# Substitutions in an antibody Fv against a HicB-like antitoxin

Our target is the HicB-like antitoxin of toxin-antitoxin system domain-containing protein from Exiguobacterium.

Target sequence, whose residues take no prefix: MQKFKYYAVITPDLEDGGFLVRFPDLENVYTEGETLLESVKHAEEVLESMLEVMIDYNDEFSPPSPVSEITIAEGESLVAVEVNVTPKGTTGDFRR

Starting Fv, with heavy (H:) and light (L:) chains each numbered sequentially: VH: EVQLQESGPSLVKPSQTLSLTCSVTGDSIYSGFWSWIRKFPGNKLEYMGYILKSGLTLYHPSLKSRISITRDTSKNQHYLQLSSVTTEDTATYYCANKLFNYWGEGTLVTVSA VL: DIVLTQSPATLSVTPGDSVSLSCRASQSVGSHLHWYQQKSHESPRLLIKYASKLESGIPSRFSGSGSGTDFTLSINSVETEDFGMYFCQQPNTAHATFGGGTKLEIK

Here is the predicted structure of the unmutated complex.
């Protein structure tokens, strides 16, 4: 089991309501939620799942940026998201 | 090895619901980030959306009002439903994993009066 | 939305020729650009991930280059099994975008 912590940016969806979620360091990781709190929960779920897939298939991914390097627009929220990932078919595997 | 296979009706009438099943063999659903993609006549590919092992979905905004992706982990299957279809929904439908290195064989669905 | 434009639409070549296929994005996608081959009546097959990383099992005559908005798939000495459609794809939005494809056909 490995711990990962990434910042998510949560943007209100002014057209359809709700919120859009992106990860500045993981450009292929997206989700949405109806409320801000739901969006944080969904951010945890999608981050865990995408990291699991990338680790299981030995893909590379960017390390998290410091918060000072992340730029957000007015109205956006920045949220730290921490997840635990246990890769399929591995047990305490730091050998990767 | 992971293998995916789409199944369902090849002909659907306008205004009906298109329903497809993706059957997954191997250990793929455990690492579960599964997608549906369609290929229109003229070779245009469209990403339709995904479902996670947790059940969380995300849909293409243009399909959001008509699409449903669900799963049954006990059967190792994912399902696509697309309601209120028109002839513009005629396409070959594929299921694939998120990295797109495992694709199903594809199934042609024709929407015709 | 990010638009991927592939050129040329069709490329006619003789086996043994070396070729380059272009994919241009309407906005920067960094290195998040994948290339797929699709032969007639087959599923798409991942060739290159992250612009330049060759997928396991893909022949070394395939290579990818580029970043930002301009990307190239190269095939050194085309073999008869290489004819078919080639698509680029960016996975960075909720509706991942595919290019319109390039058909590689025998002259």
């Amino acid at each position: 089991m490995q711990k990962f912590k990434y910042y998510a940016v949560i943007t209100p969806d002014l057209e359809d309501g709700g919120f859009l979620v992106r990860f500045p360091d993981l450009e292929n990781v997206y989700t949405e939620g109806e409320t801000l709190l739901e969006s944080v929960k969904h951010a945890e779920e999608v981050l865990e799942s995408m990291l699991e897939v990338m680790i299981d298939y030995n893909d590379e991914f960017s390390p998290p940026s410091p918060v000072s390097e992340i730029t957000i627009a007015e109205g956006e929220s920045l949220v730290a998201v921490e997840v635990n990932v246990t890769p399929k078919g591995t047990t305490g595997d730091f050998r990767r | 090895e992971v293998q995916l296979q789409e199944s369902g009706p090849s002909l659907v009438k306008p205004s009906q619901t298109l329903s497809l099943t993706c059957s997954v063999t191997g250990d793929s659903i455990y690492s579960g980030f599964w997608s549906w993609i369609r290929k229109f006549p003229g070779n245009k590919l469209e990403y339709m959306g995904y479902i996670l092992k947790s059940g969380l979905t995300l849909y293409h905004p243009s399909l959001k009002s008509r699409i449903s992706i669900t799963r049954d982990t006990s059967k190792n299957q994912h399902y696509l439903q697309l309601s209120s279809v028109t002839t513009e929904d005629t396409a070959t439908y594929y299921c694939a994993n998120k990295l797109f290195n495992y694709w199903g064989e594809g199934t042609l669905v024709t929407v015709s009066a | 939305d990010i638009v991927l434009t592939q050129s040329p639409a069709t490329l006619s070549v003789t086996p043994g020729d070396s070729v380059s296929l272009s994919c241009r994005a309407s906005q920067s996608v960094g290195s998040h650009l994948h290339w797929y081959q699709q032969k007639s009546h087959e599923s798409p097959r991942l060739l290159i991930k992250y612009a330049s990383k060759l997928e396991s099992g893909i022949p070394s005559r395939f290579s990818g280059s580029g970043s930002g908005t301009d990307f190239t798939l190269s095939i050194n000495s085309v073999e008869t099994e290489d004819f078919g459609m080639y698509f680029c794809q960016q996975p960075n939005t909720a509706h991942a975008t595919f290019g319109g494809g390039t058909k590689l056909e025998i002259k």

Every structure and every effect on binding here is computed, not measured.

## Round 1: H:D27→K/L:H32→N

With H:D27→K/L:H32→N, we get a far weaker predicted binder than the start. In CDR-H1, the aspartate only grazes K88, whereas lysine reaches Y57 and forms a salt bridge with D56. In CDR-L1, position 32 trades E27 for N28. But H:Y50 loses its hydrogen bond to the backbone of target Y30, and H:L56 and H:L58 shed contacts, which may outweigh the gains. The start remains our working design.

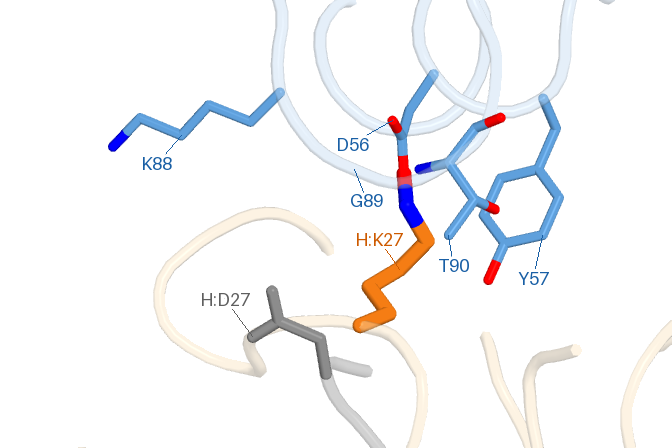
H:D27→K near target D56, Y57 and K88, with the old side chain gray, the new one orange and target residues blue. Only one of the repeated predictions is pictured each time, with dashes for its possible hydrogen bonds; the discussion ignores those that don't recur across predictions.

## Round 2: H:Y30→R/L:T93→S

The modelled interaction benefits from H:Y30→R/L:T93→S. The CDR-H1 tyrosine hardly reaches E52. Arginine, long and positive, forms salt bridges with E52 and D56, hydrogen-bonds to the T86 backbone and lies against K88. In CDR-L3, the smaller serine settles closer to target Y30. Either could contribute, and both enter the working design.

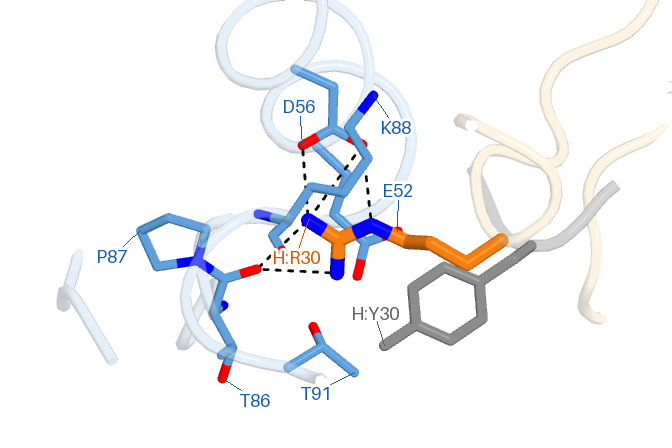
H:Y30→R near target E52, D56, T86 and K88.

## Round 3: H:L56→F/L:S93→N

For H:L56→F/L:S93→N, predicted binding strength shrinks sharply. Before, the CDR-H2 leucine rests on H42 and the serine on target Y30. Both replacements are bulkier, so crowding is possible, but the variant cannot be placed reliably enough to tell. We keep neither.

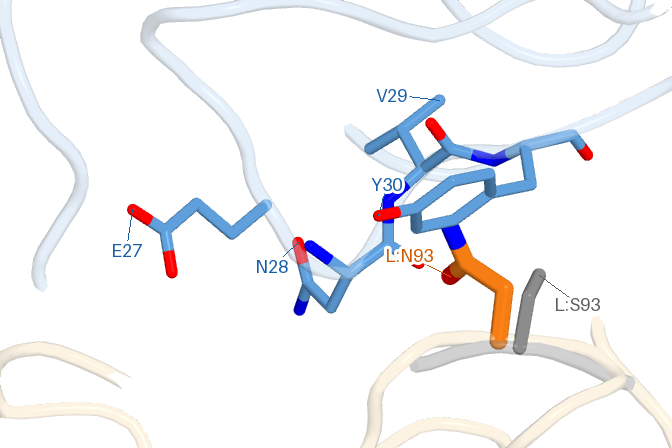
L:S93→N laid onto the earlier design's pose, near target N28, V29 and Y30.

## Round 4: H:R30→A/H:L99→N

In this model, H:R30→A/H:L99→N leaves the binder worse at binding. Alanine gives up all the arginine's contacts. In CDR-H3, leucine spans M50, V53, M54, Y57 and D59, while asparagine retains only M50 and a hydrogen bond to D59. A polar amide probably suits this largely hydrophobic patch poorly, though we cannot separate the two losses. The working design stays.

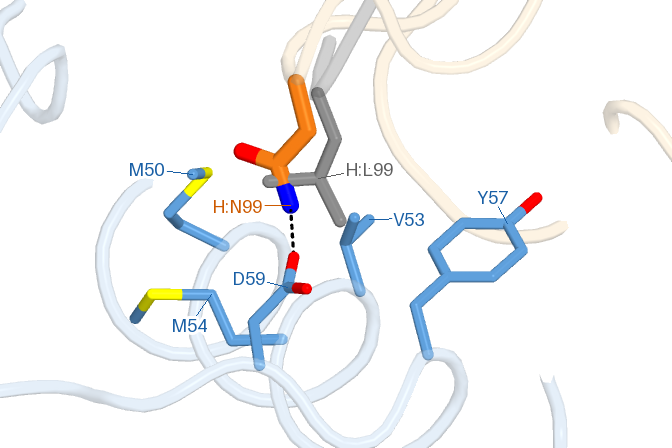
H:L99→N near target M50, V53, M54, Y57 and D59.

## Round 5: H:F33→S/H:L56→Y

For H:F33→S/H:L56→Y, the prediction is a large loss of affinity. The CDR-H1 phenylalanine covers V46, S49 and M50 on the target helix, and serine holds none of them. The binder adopts a different pose, with position 56 meeting E27 instead of H42. Removing the ring may cost a hydrophobic anchor. We discard the pair.

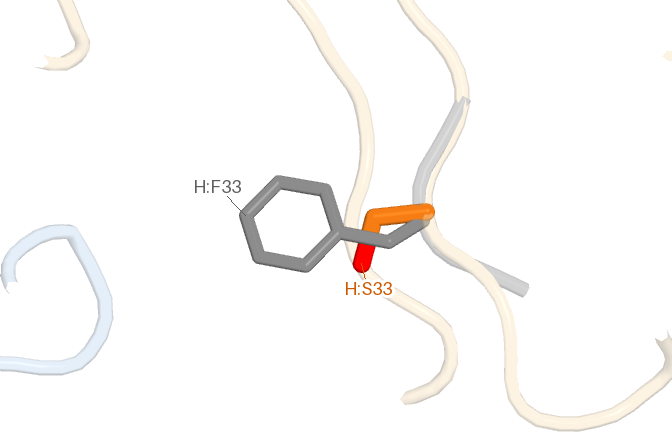
H:F33→S, with the old binder laid onto the new pose and no target residue close enough to draw.

## Round 6: H:D27→E/H:L56→I

Against the target, H:D27→E/H:L56→I is predicted to perform far worse than the working design. These look conservative, but the aspartate now has a salt bridge with K88, which the longer glutamate loses. Nearby, H:R30 lets go of D56 and K88, and H:V2 of Y57. Isoleucine keeps H42 and adds E45, so the visible damage is around CDR-H1. Neither is retained.

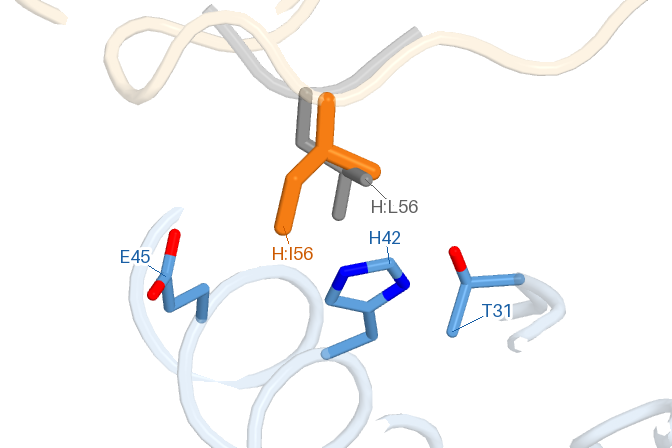
H:L56→I near target T31, H42 and E45.

## Round 7: H:F33→D/L:N92→A

H:F33→D/L:N92→A gives a much weaker computed binder. Aspartate abandons V46, S49 and M50, and a charge is probably unwelcome on that mostly nonpolar surface. The pose changes again, and L:92 goes from brushing E27 to brushing S49 and M50. We leave both behind.

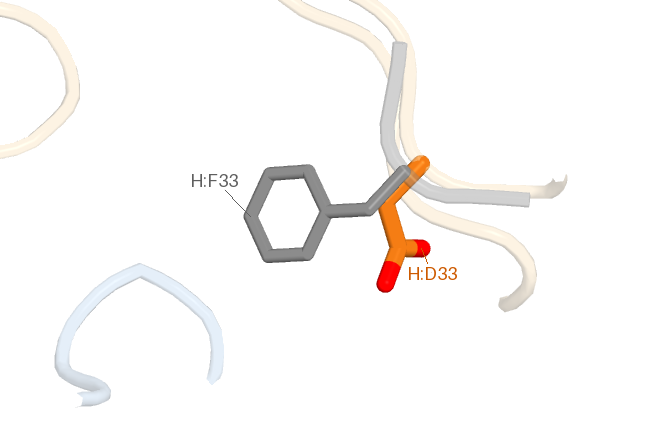
H:F33→D, with the old binder laid onto the new pose and no target residue within drawing range.

## Round 8: L:P91→L/L:A94→M

With L:P91→L/L:A94→M, the predicted interaction improves. Both sit in CDR-L3. Leucine presses against N28, which proline only skims. Alanine has no lasting contact, but methionine reaches L20, Y30 and T31, so its long, flexible side chain seems to fill unused hydrophobic space. Elsewhere, H:S31 gains V53 and H:L99 loses M50. We carry both forward.

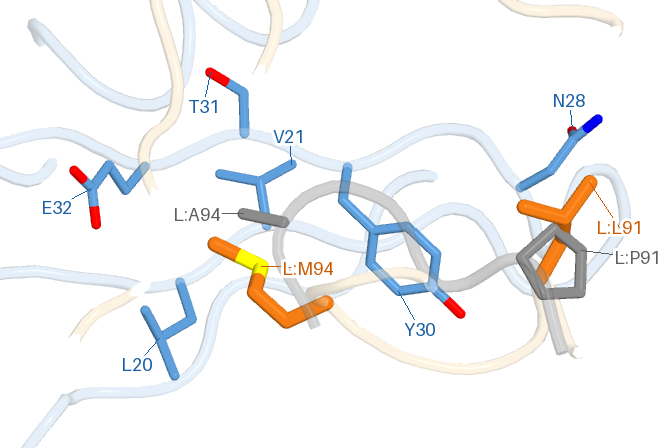
L:P91→L/L:A94→M near target L20, N28, Y30 and T31, with the old binder laid onto the new pose.

## Round 9: H:R30→Y

With H:R30→Y alone, expected binding strength falls. The restored tyrosine finds no stable partner, so the D56 salt bridge and the T86 and K88 contacts go. H:S31 also loses V53 and D56, and L:S93 its backbone hydrogen bond to target Y30. In this setting arginine appears to steady the interface, and it stays.

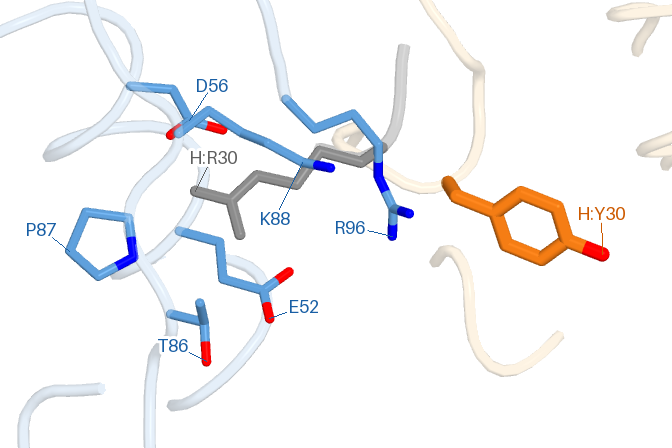
H:R30→Y near target E52, D56, T86 and K88.

## Round 10: H:R30→A/L:N92→Y

H:R30→A/L:N92→Y appears, in the model, to make binding much worse. Alanine again forfeits D56, T86 and K88, and H:S31 disengages. L:92 and L:S93 both lose backbone hydrogen bonds to target Y30, perhaps because the bulky tyrosine displaces the loop. A new L:M94 backbone bond to Y30 and an H:K53 salt bridge with E48 do not compensate. We drop both substitutions.

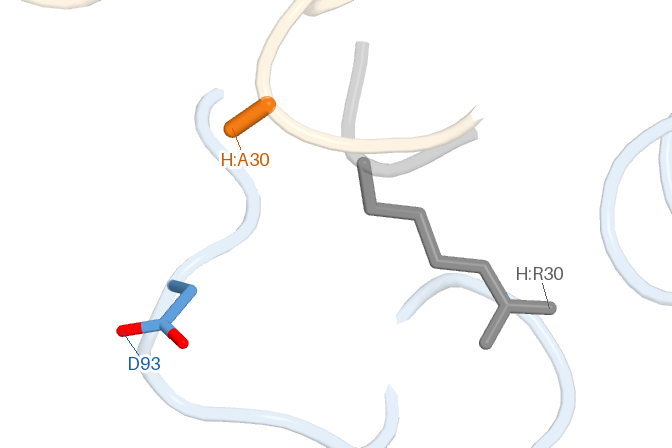
H:R30→A near target D93, with the old binder laid onto the new pose.

## Round 11: H:Y50→N/H:L52→Q

The predicted outcome of H:Y50→N/H:L52→Q is a steep drop in affinity. In CDR-H2, the tyrosine hydrogen-bonds to the backbone of target Y30, and the leucine lies across E45, V46 and S49. Asparagine may be too short and glutamine too polar, but without a trustworthy pose that is conjecture. The working design is unchanged.

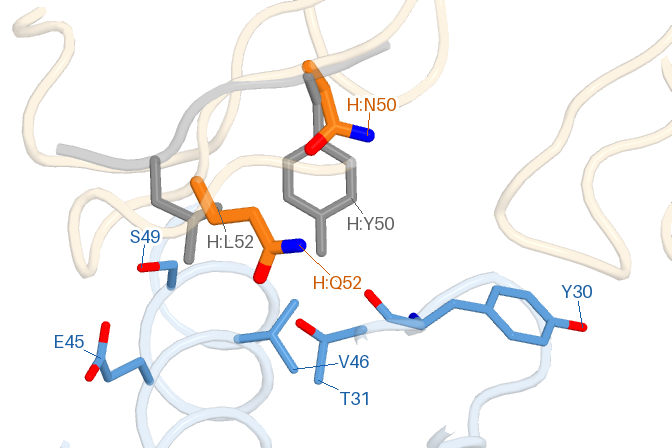
H:Y50→N/H:L52→Q laid onto the earlier design's pose, near target Y30, E45, V46 and S49.

## Round 12: H:L52→I

The H:L52→I variant is predicted to outperform the working design. Isoleucine keeps E45 and S49 but releases V46, while neighboring H:K53 gains a salt bridge with E48. That bridge also appears in the unsuccessful rounds 1 and 10, so it is an incomplete explanation. The branched shape may simply fit the helix better. We adopt it.

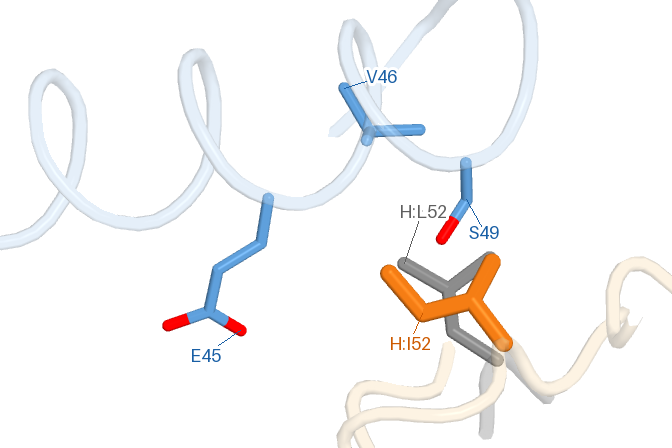
H:L52→I near target E45, V46 and S49.

## Round 13: H:L56→W/H:L58→D

H:L56→W/H:L58→D makes a far weaker predicted binder. These CDR-H2 leucines lie against H42 and against Y30 and E32, respectively. Tryptophan may be too large, and aspartate could repel E32, although no dependable pose emerges to check either idea. Both leucines stay.

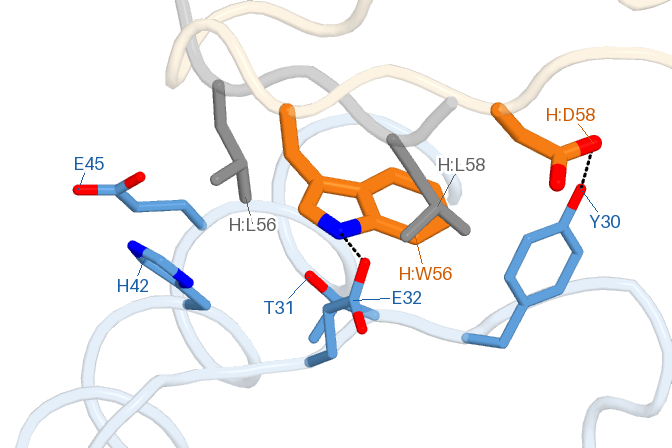
H:L56→W/H:L58→D near target Y30, E32, H42 and E45.

## Round 14: H:R30→Y/L:A96→S

The computed interaction gains from H:R30→Y/L:A96→S. Arginine's contacts with E52, D56 and T86 disappear, but this time tyrosine rests against Y57. L:96, in CDR-L3, has no persistent target contact before or after, yet H:K98 and L:L91 gain hydrogen bonds to the N28 backbone.

Why does this differ from round 9? Serine may adjust the loops indirectly, but H:I52 is also present now, so we cannot assign the credit. Both substitutions join the working design.

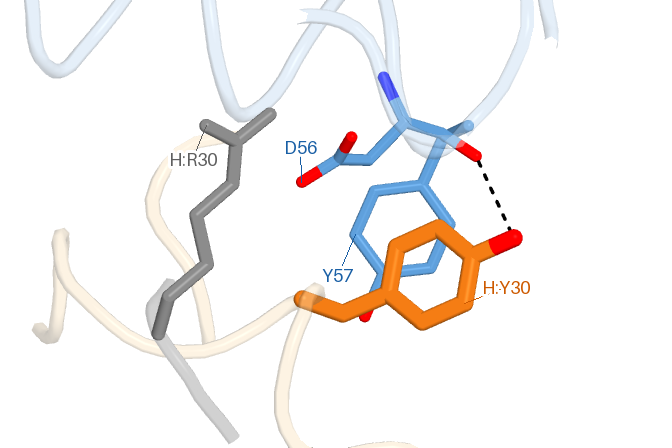
H:R30→Y near target D56 and Y57, with the old binder laid onto the new pose.

## Round 15: H:F100→L

For H:F100→L, predicted binding strength drops steeply. This CDR-H3 phenylalanine scarcely meets N28, and leucine makes no lasting contact. Yet H:K98 and L:L91 lose backbone hydrogen bonds with N28, and L:Y50 loses its bond to D59. The ring probably supports the loops that do the binding, and we keep it.

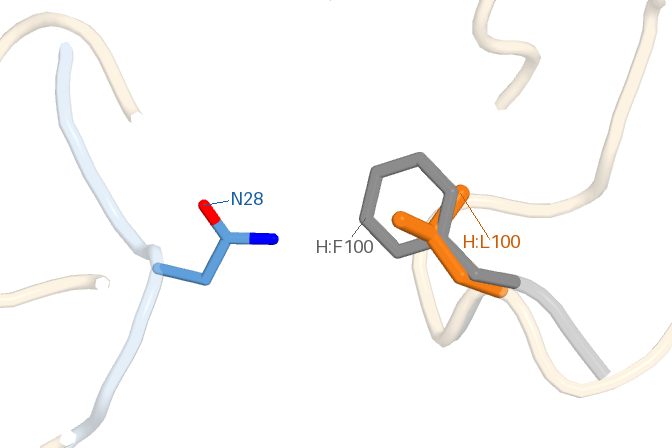
H:F100→L near target N28.

## Round 16: H:Y50→V/H:N101→G

In this model, H:Y50→V/H:N101→G leaves binding much weaker. Valine lacks the reach and the hydroxyl to bond with the backbone of target Y30. H:101 grazes Y57 either way, though glycine may loosen CDR-H3. The pose shifts: H:F33 trades V46 for V53, and H:L58 leaves Y30 and E32. We take neither forward.

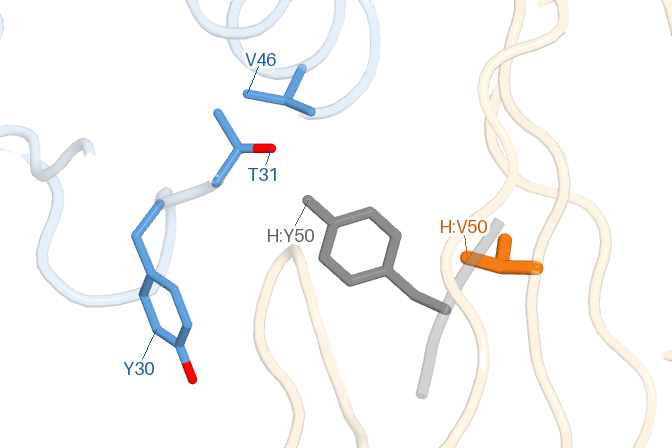
H:Y50→V near target Y30, T31 and V46.

## Round 17: H:Y30→D/L:S93→D

H:Y30→D/L:S93→D is expected to perform far below the working design. Aspartate at H:30 loses Y57, while L:93 keeps its backbone hydrogen bond to target Y30. H:K98 loses its hydrogen bonds with N28. Added negative charge plausibly clashes with this acidic surface, and we reject the pair.

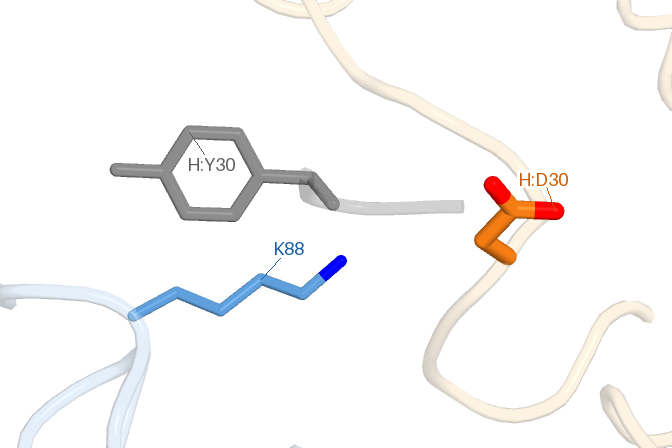
H:Y30→D near target K88, with the old binder laid onto the new pose.

## What this target wants from a binder

The best design comes from round 14, with a confidently modelled interface and far better predicted binding than the start. Its net changes are H:L52→I/L:P91→L/L:T93→S/L:A94→M/L:A96→S.

Final sequence: VH: EVQLQESGPSLVKPSQTLSLTCSVTGDSIYSGFWSWIRKFPGNKLEYMGYIIKSGLTLYHPSLKSRISITRDTSKNQHYLQLSSVTTEDTATYYCANKLFNYWGEGTLVTVSA VL: DIVLTQSPATLSVTPGDSVSLSCRASQSVGSHLHWYQQKSHESPRLLIKYASKLESGIPSRFSGSGSGTDFTLSINSVETEDFGMYFCQQLNSMHSTFGGGTKLEIK

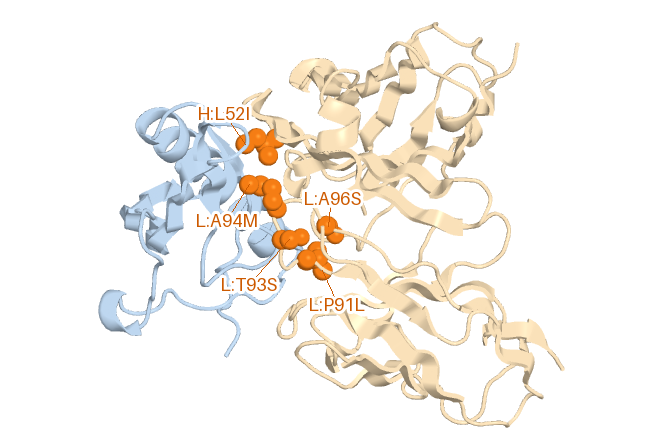
The final complex, with the target pale blue, the binder pale orange and side chains that differ from the start as orange spheres.

The predictions favor hydrophobic cover along the target helix: H:F33 over V46 and M50, H:I52 against E45 and S49, and H:L99 across V53, M54 and Y57. Leucines at H:56 and H:58 meet H42 and Y30, and L:M94 extends the cover to L20.

They also favor hydrogen bonds to the target's N28 to Y30 stretch, from H:Y50, H:K98 and the backbone of L:91 to L:93, with H:F100 as likely support. Lysines at H:53, H:64, L:49 and L:53 pair with E52, E32, D59 and E60. At H:30, the preference between arginine and tyrosine depends on context.

What should we avoid? The predictions argue against shrinking H:F33, H:Y50 or H:F100, making the hydrophobic anchors polar, putting aromatics at H:56, and adding aspartates near this acidic face. Of these, only the H:F100 change is tested alone, so the others are inferences from paired substitutions.